Mutations in a minibinder against a FlgD/Vpr Ig-like domain-containing protein

The target was a bacterial FlgD/Vpr Ig-like domain-containing protein.

Target sequence: MLTIDEDVLPEDFALHQNYPNPFNPTTQIQYDLPEDQFVNIVIYDVMGRNIRNLMNVNQTAGYHVIRWDARNDMGEGVAAGMYIYTIQAGEFNASKKMVLLK

Starting binder sequence: SEKELKEFYKELGLFLIEKLKDLADEVEEAKKKGKKLNSPGLKFMKKAYKSIMDDEDFLKLMKDVLGMKYKKFKKYLKIIIEHPSD

Structure prediction before any mutation:
Amino acid sequence: MLTIDEDVLPEDFALHQNYPNPFNPTTQIQYDLPEDQFVNIVIYDVMGRNIRNLMNVNQTAGYHVIRWDARNDMGEGVAAGMYIYTIQAGEFNASKKMVLLK
Amino acid sequence: SEKELKEFYKELGLFLIEKLKDLADEVEEAKKKGKKLNSPGLKFMKKAYKSIMDDEDFLKLMKDVLGMKYKKFKKYLKIIIEHPSD
């Protein structure tokens, strides 16, 4: 008999609000995958410029956490302000805003 | 301190007004030409700007720190969000 623990897998895709927010300089971004999926997570500034490509790989179903340290793809610290984090996982896409302090 | 954080959010709000104005001006110019704005940044950022407009707590904070300038903040934000994206 196969038993599935409800606490093991999320029921739906989700992108959660980062914590802490506002942050300085590190925050965590939680997202839920009900099934295995190729995941793309990107940070943009308010003008839509790509700041950081955090995730671009296949991931298993489950509850996930990734950190951002307020650095761009060049490893440079970015200015305090508002940033947008986005997820694309199959048909699921979502975005949320976060505020970096300095 | 609370004062420092409030001043930070005021500076953020003023910065947002400046950038939202630039985008709103681009939207209005496109409307005059009967075109939709083709900027990849605008298309992508409309979802993010809508999430800002739907965040009542953030809007209350912006109203508090921006005072009279809050009307411009909301005006530009609405222009961008309501622009046809198709």

Every structure and binding outcome here came from computation, and none was measured.

1. Of the starting design and its K19E mutant, the better predicted binder was the starting design, by far, so it remained the incumbent. Lys19, on the binder's first helix, lay against target Met47, whereas the mutant could not be placed with confidence. Glutamate reversed the charge and shortened the hydrocarbon stretch available to the methionine, and either change may have mattered.

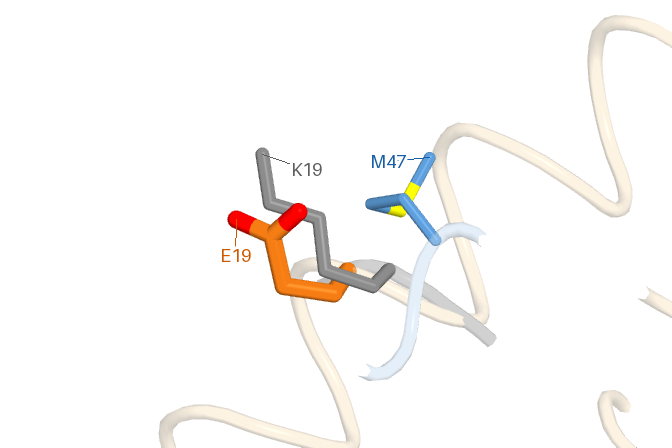
K19E beside target Met47, with the old side chain in gray, the new one in orange and the target in blue. Dashes in these pictures mark polar contacts in a single prediction; the description keeps to bonds found in a majority of the models.

2. When the binder took on G41K and Y49A, the result was a large predicted improvement, and both mutations were carried forward. On the second helix, Gly41 had grazed target Gly48, and Lys41 now grazed target Met47. Ala49 gave up the tyrosine's hydrogen bond to the backbone of target Val46. Binder Phe44 left target Thr86 for Val46 and Gly48, while binder Met45 lost Gly48. This repacking may have helped, but neither mutation was tested alone.

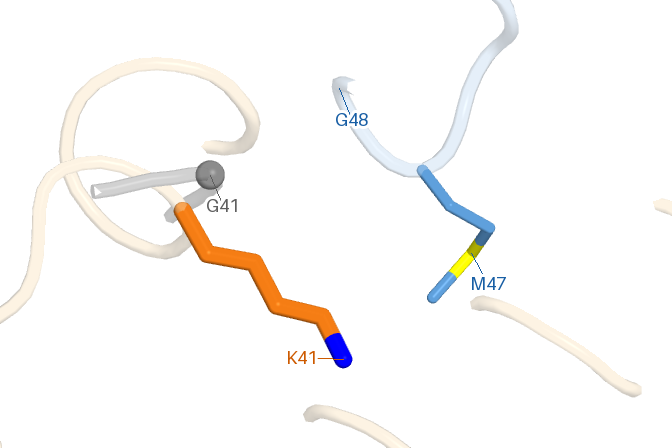
G41K with target Met47 and Gly48.

3. Next came F44V with M45R, and predicted binding worsened greatly. Binder Phe44 had rested on target Tyr44, Val46, Met47, Gly48 and Ile84, while its neighbour Met45 only brushed Val46 and Met47. No reliable complex emerged for the mutant. Valine may have been too small for this largely hydrophobic patch, arginine's charge may have been unwelcome beside it, or both.

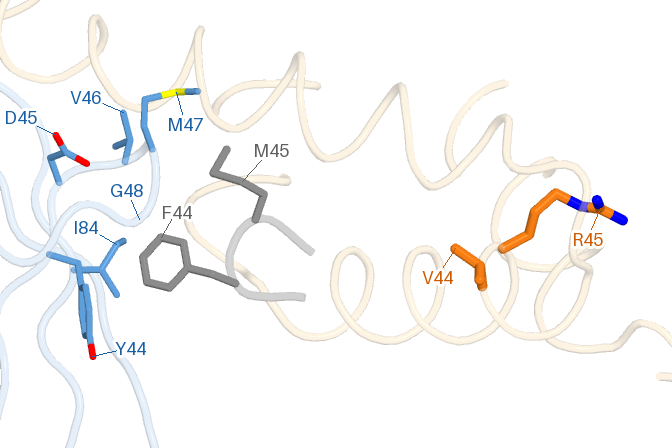
F44V and M45R laid onto the earlier design's pose, with target Tyr44 through Gly48 and Ile84.

4. Between the incumbent and the F44L mutant, neither was clearly the better predicted binder, so Phe44 stayed. Leucine kept target Tyr44 and Ile84 but lost the loop from Val46 to Gly48, and binder Lys47 picked up target Ser95. A smaller hydrophobic side chain apparently sufficed, perhaps helped by that added contact.

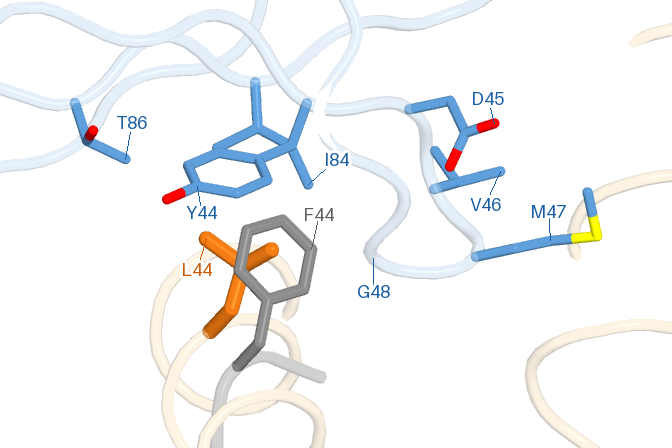
F44L with target Tyr44 through Gly48, Ile84 and Thr86.

5. Giving the binder L12M led to weaker predicted binding, and the mutation was dropped. Leu12, on the first helix, sat against target Gly81 and Val99; methionine kept Val99 but exchanged Gly81 for Met82. Branched leucine probably fitted these strands better than the more flexible methionine.

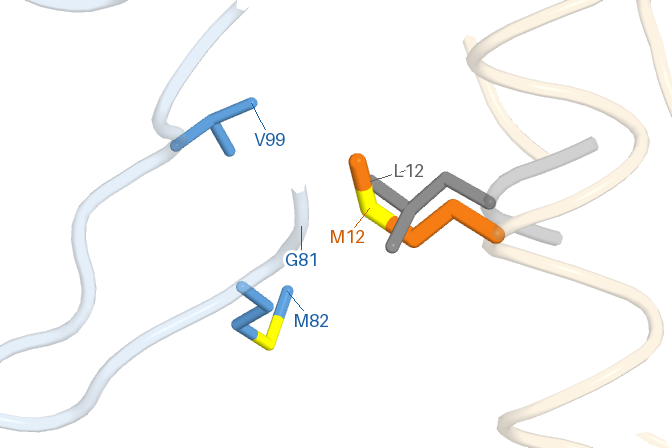
L12M with target Gly81, Met82 and Val99.

6. For F8Y, the computed consequence was much poorer binding. Phe8, on the first helix, had nestled among target Ala80, Val99, Leu101 and Lys102, but the mutant's position was uncertain. Tyrosine added only a hydroxyl, which suggested that this site lacked either room or a hydrogen-bond partner for it.

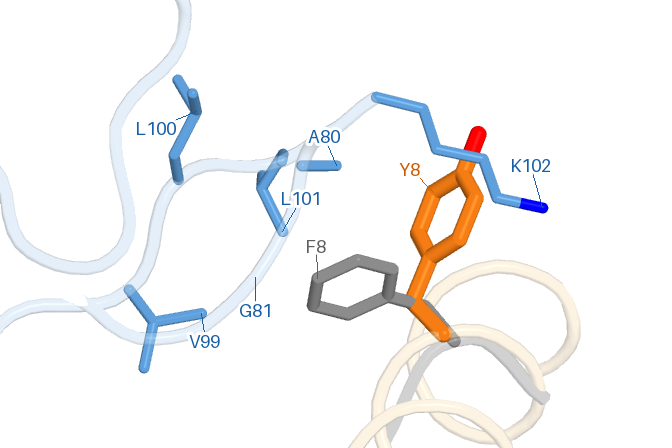
F8Y laid onto the earlier design's pose, with target Ala80, Gly81 and Val99 through Lys102.

7. Of the incumbent and the mutant carrying L12M and S51D, the predictions strongly preferred the incumbent. Binder Leu12 had met target Gly81 and Val99, and Ser51, on the second helix, just reached target Lys97. The mutant had no dependable binding mode. Since L12M alone cost less, aspartate probably added to the damage, despite the positive lysine nearby.

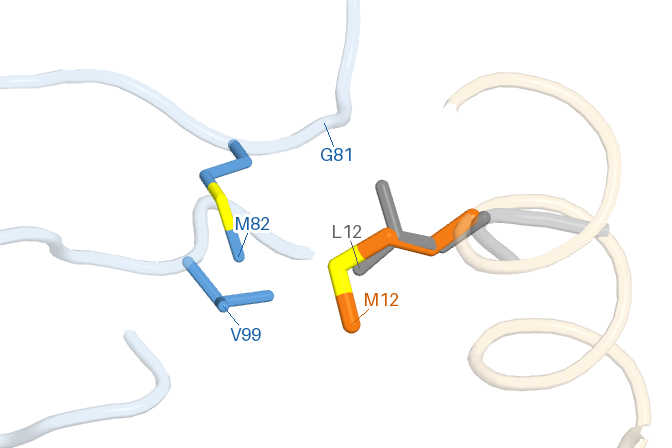
L12M laid onto the earlier design's pose, with target Gly81, Met82 and Val99.

8. With K19D in the binder, the result was a large loss of predicted binding. Lys19 had leaned on target Met47, and the mutant again could not be placed reliably. Both acidic replacements fared badly, consistent with a need for lysine's length, its positive charge, or both.

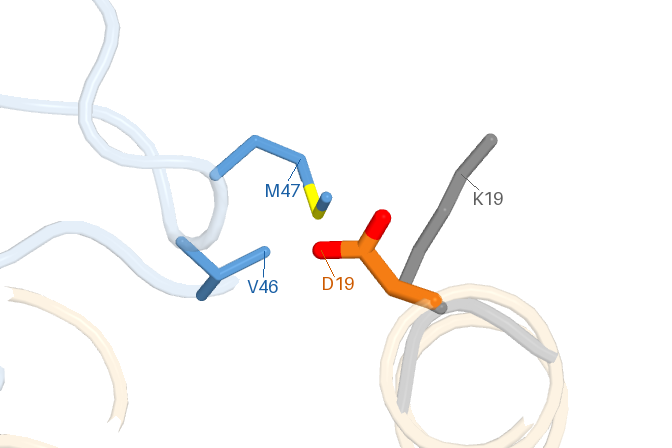
K19D laid onto the earlier design's pose, with target Val46 and Met47.

9. The next mutation was L42F: predicted binding held about level, and the incumbent stayed. Neither side chain at this second-helix position made lasting contact with the target, which may explain the tolerance. Binder Leu16 lost target Val46 at no evident cost.

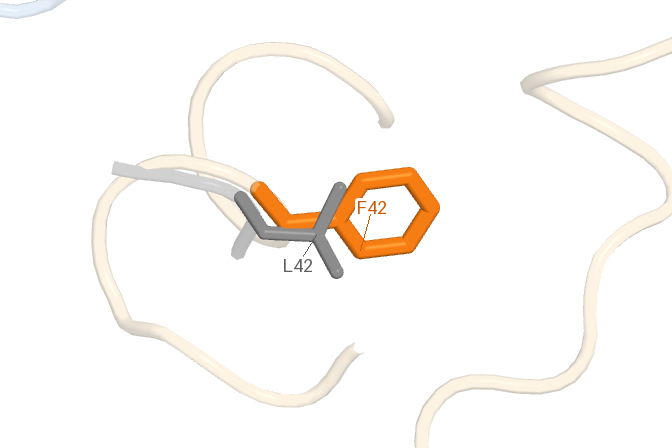
L42F, with no target residue near enough to be drawn.

10. Between the incumbent and the mutant with Y9F and S51Q, the far better modelled binder was the incumbent. Binder Tyr9 had lain on target Val99, and binder Ser51 had skimmed target Lys97. The mutations removed a hydroxyl from the first helix and lengthened a polar side chain on the second. The resulting complex was uncertain, and their effects could not be separated.

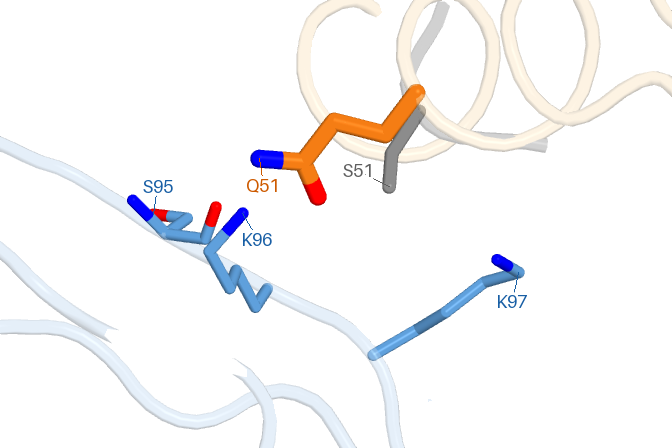
S51Q laid onto the earlier design's pose, with target Ser95, Lys96 and Lys97.

11. When the binder took on F58W, predicted binding fell sharply. Phe58, on the third helix, had pressed against target Met82 and Lys97. The bulkier tryptophan may not have fitted there, although the mutant's structure was too uncertain to show it.

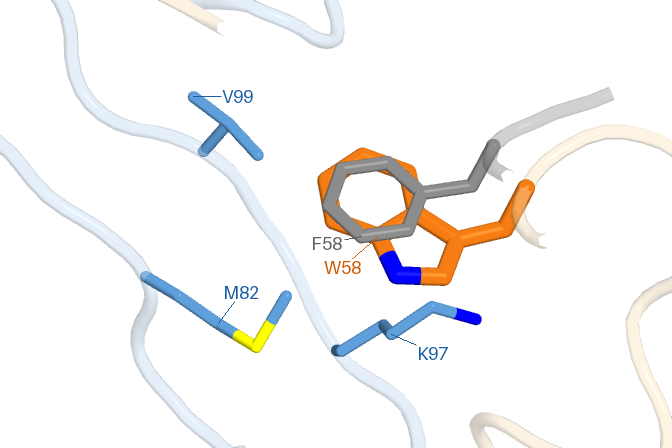
F58W with target Met82, Lys97 and Val99.

12. As for K41L, modelled binding became far worse. Binder Lys41 had only brushed target Met47, whereas leucine settled against it, so the contacts did not explain the loss. Lysine's charge or its compatibility with water may have mattered more than packing.

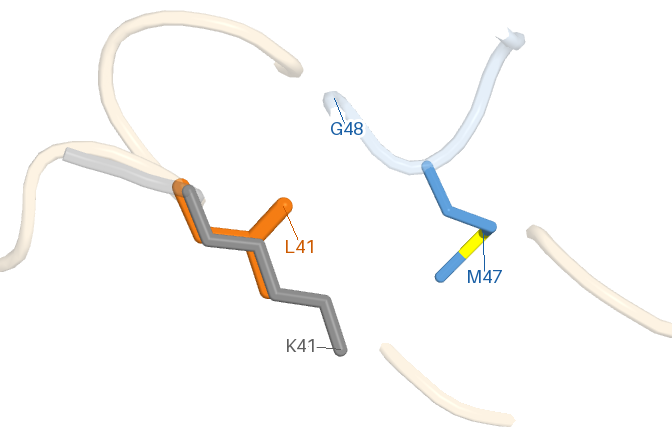
K41L with target Met47 and Gly48.

13. Of the incumbent and the D55Y mutant, the incumbent was expected to bind far better. Asp55, in a binder loop, lay against target Lys97 and formed a salt bridge with it. Neutral, bulky tyrosine could not supply that charge pairing, a likely reason why no convincing complex emerged.

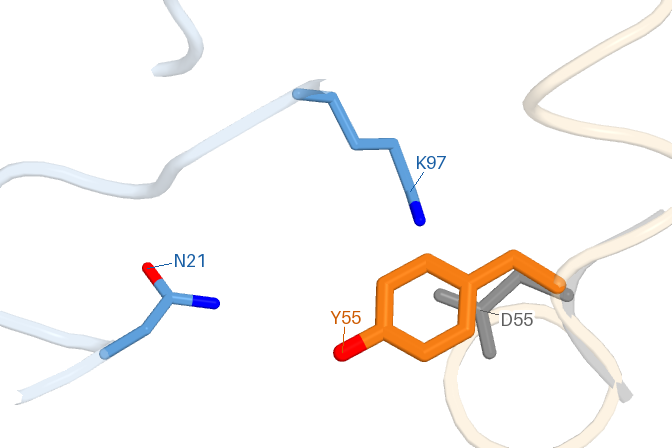
D55Y laid onto the earlier design's pose, with target Asn21 and Lys97.

14. Putting K41V into the binder brought a large predicted loss. Valine, like lysine, made only glancing contact with target Met47, so the contacts again offered no explanation. Together with K41L, this suggested that position 41 preferred lysine to a branched hydrophobic side chain.

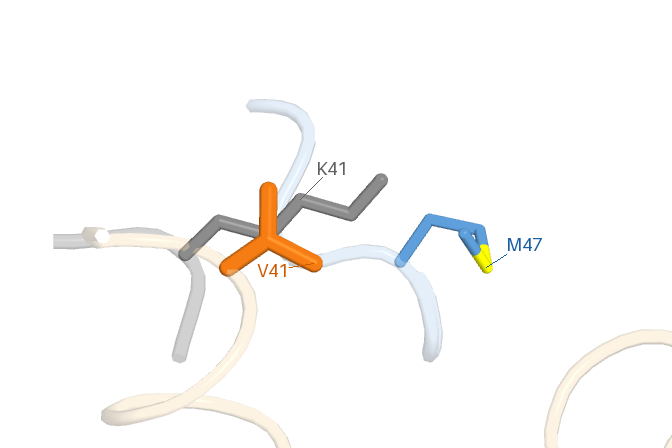
K41V with target Met47.

15. Then came L20F: predicted binding improved, and the mutant became the incumbent. Leu20, on the first helix, had no persistent target contact, while phenylalanine reached target Val46. The larger ring plausibly covered more of this hydrophobic loop, outweighing the contact lost between binder Phe58 and target Lys97.

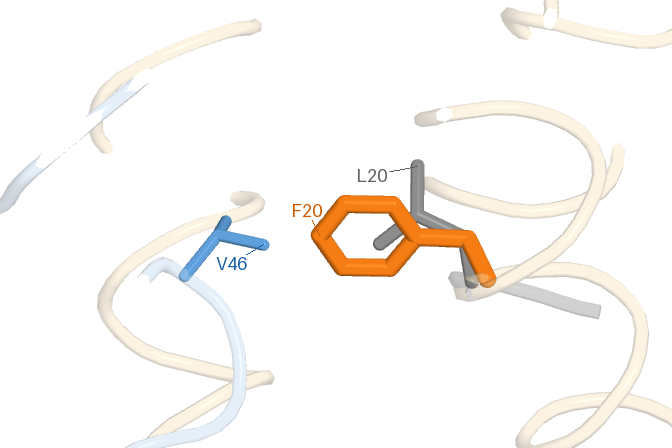
L20F with target Val46.

16. Of the incumbent and the S51I mutant, the better predicted binder was the mutant, which was kept. Where serine had scarcely reached target Lys97, isoleucine lay across target Ile84, Ser95, Lys96 and Lys97. Binder Lys47 gained packing and a hydrogen bond with Ser95, and binder Ala48 met Ile84, though binder Ile52 lost Lys97. Isoleucine probably suited the nonpolar parts of these strands.

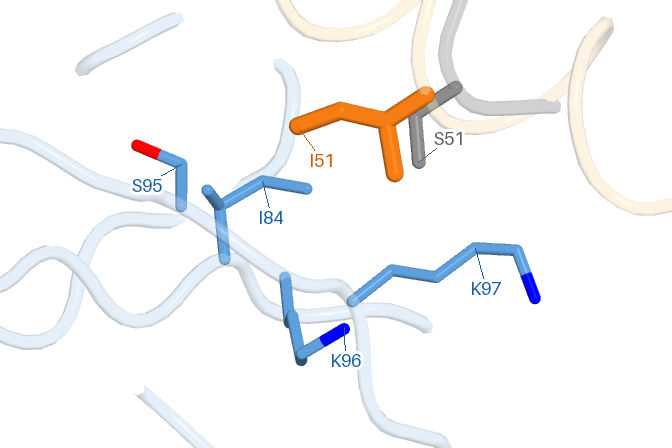
S51I with target Ile84, Ser95, Lys96 and Lys97.

The best design overall carried L20F, G41K, Y49A and S51I. It was predicted to bind far better than the start, through a confidently modelled interface.

Final binder sequence: SEKELKEFYKELGLFLIEKFKDLADEVEEAKKKGKKLNSPKLKFMKKAAKIIMDDEDFLKLMKDVLGMKYKKFKKYLKIIIEHPSD

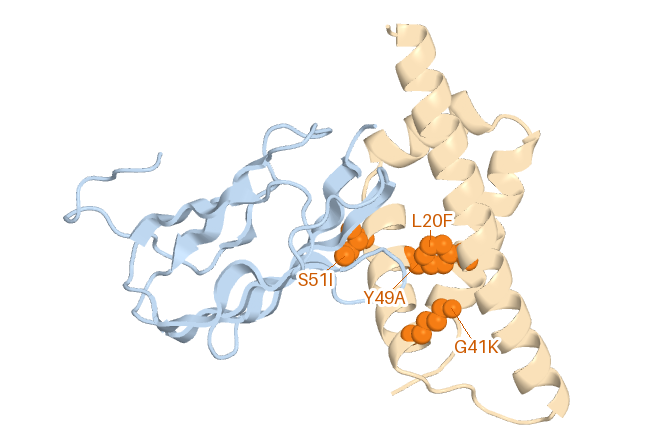
The whole final complex, with the target in pale blue, the binder in pale orange and the side chains that differ from the start as orange spheres.

The predictions favored well-fitted hydrophobic side chains along the target's strands: binder Phe8 and Leu12 around target Val99, binder Phe58 against target Met82, and binder Ile51 across target Ile84 and Ser95 to Lys97. Binder position 44 accepted phenylalanine or leucine against target Tyr44 and Ile84. Phenylalanine was also preferred at binder position 20, although its contact with target Val46 was not evident in the final model.

Among charged residues, they favored binder Asp55 paired with target Lys97, and binder Lys19 and Lys41 beside target Met47. The binder changes they argued against were tyrosine at 8 or 55, methionine at 12, an acid at 19, leucine or valine at 41, tryptophan at 58 and probably aspartate at 51. F44V with M45R, and Y9F with S51Q, were also disfavored, but were tested only as pairs.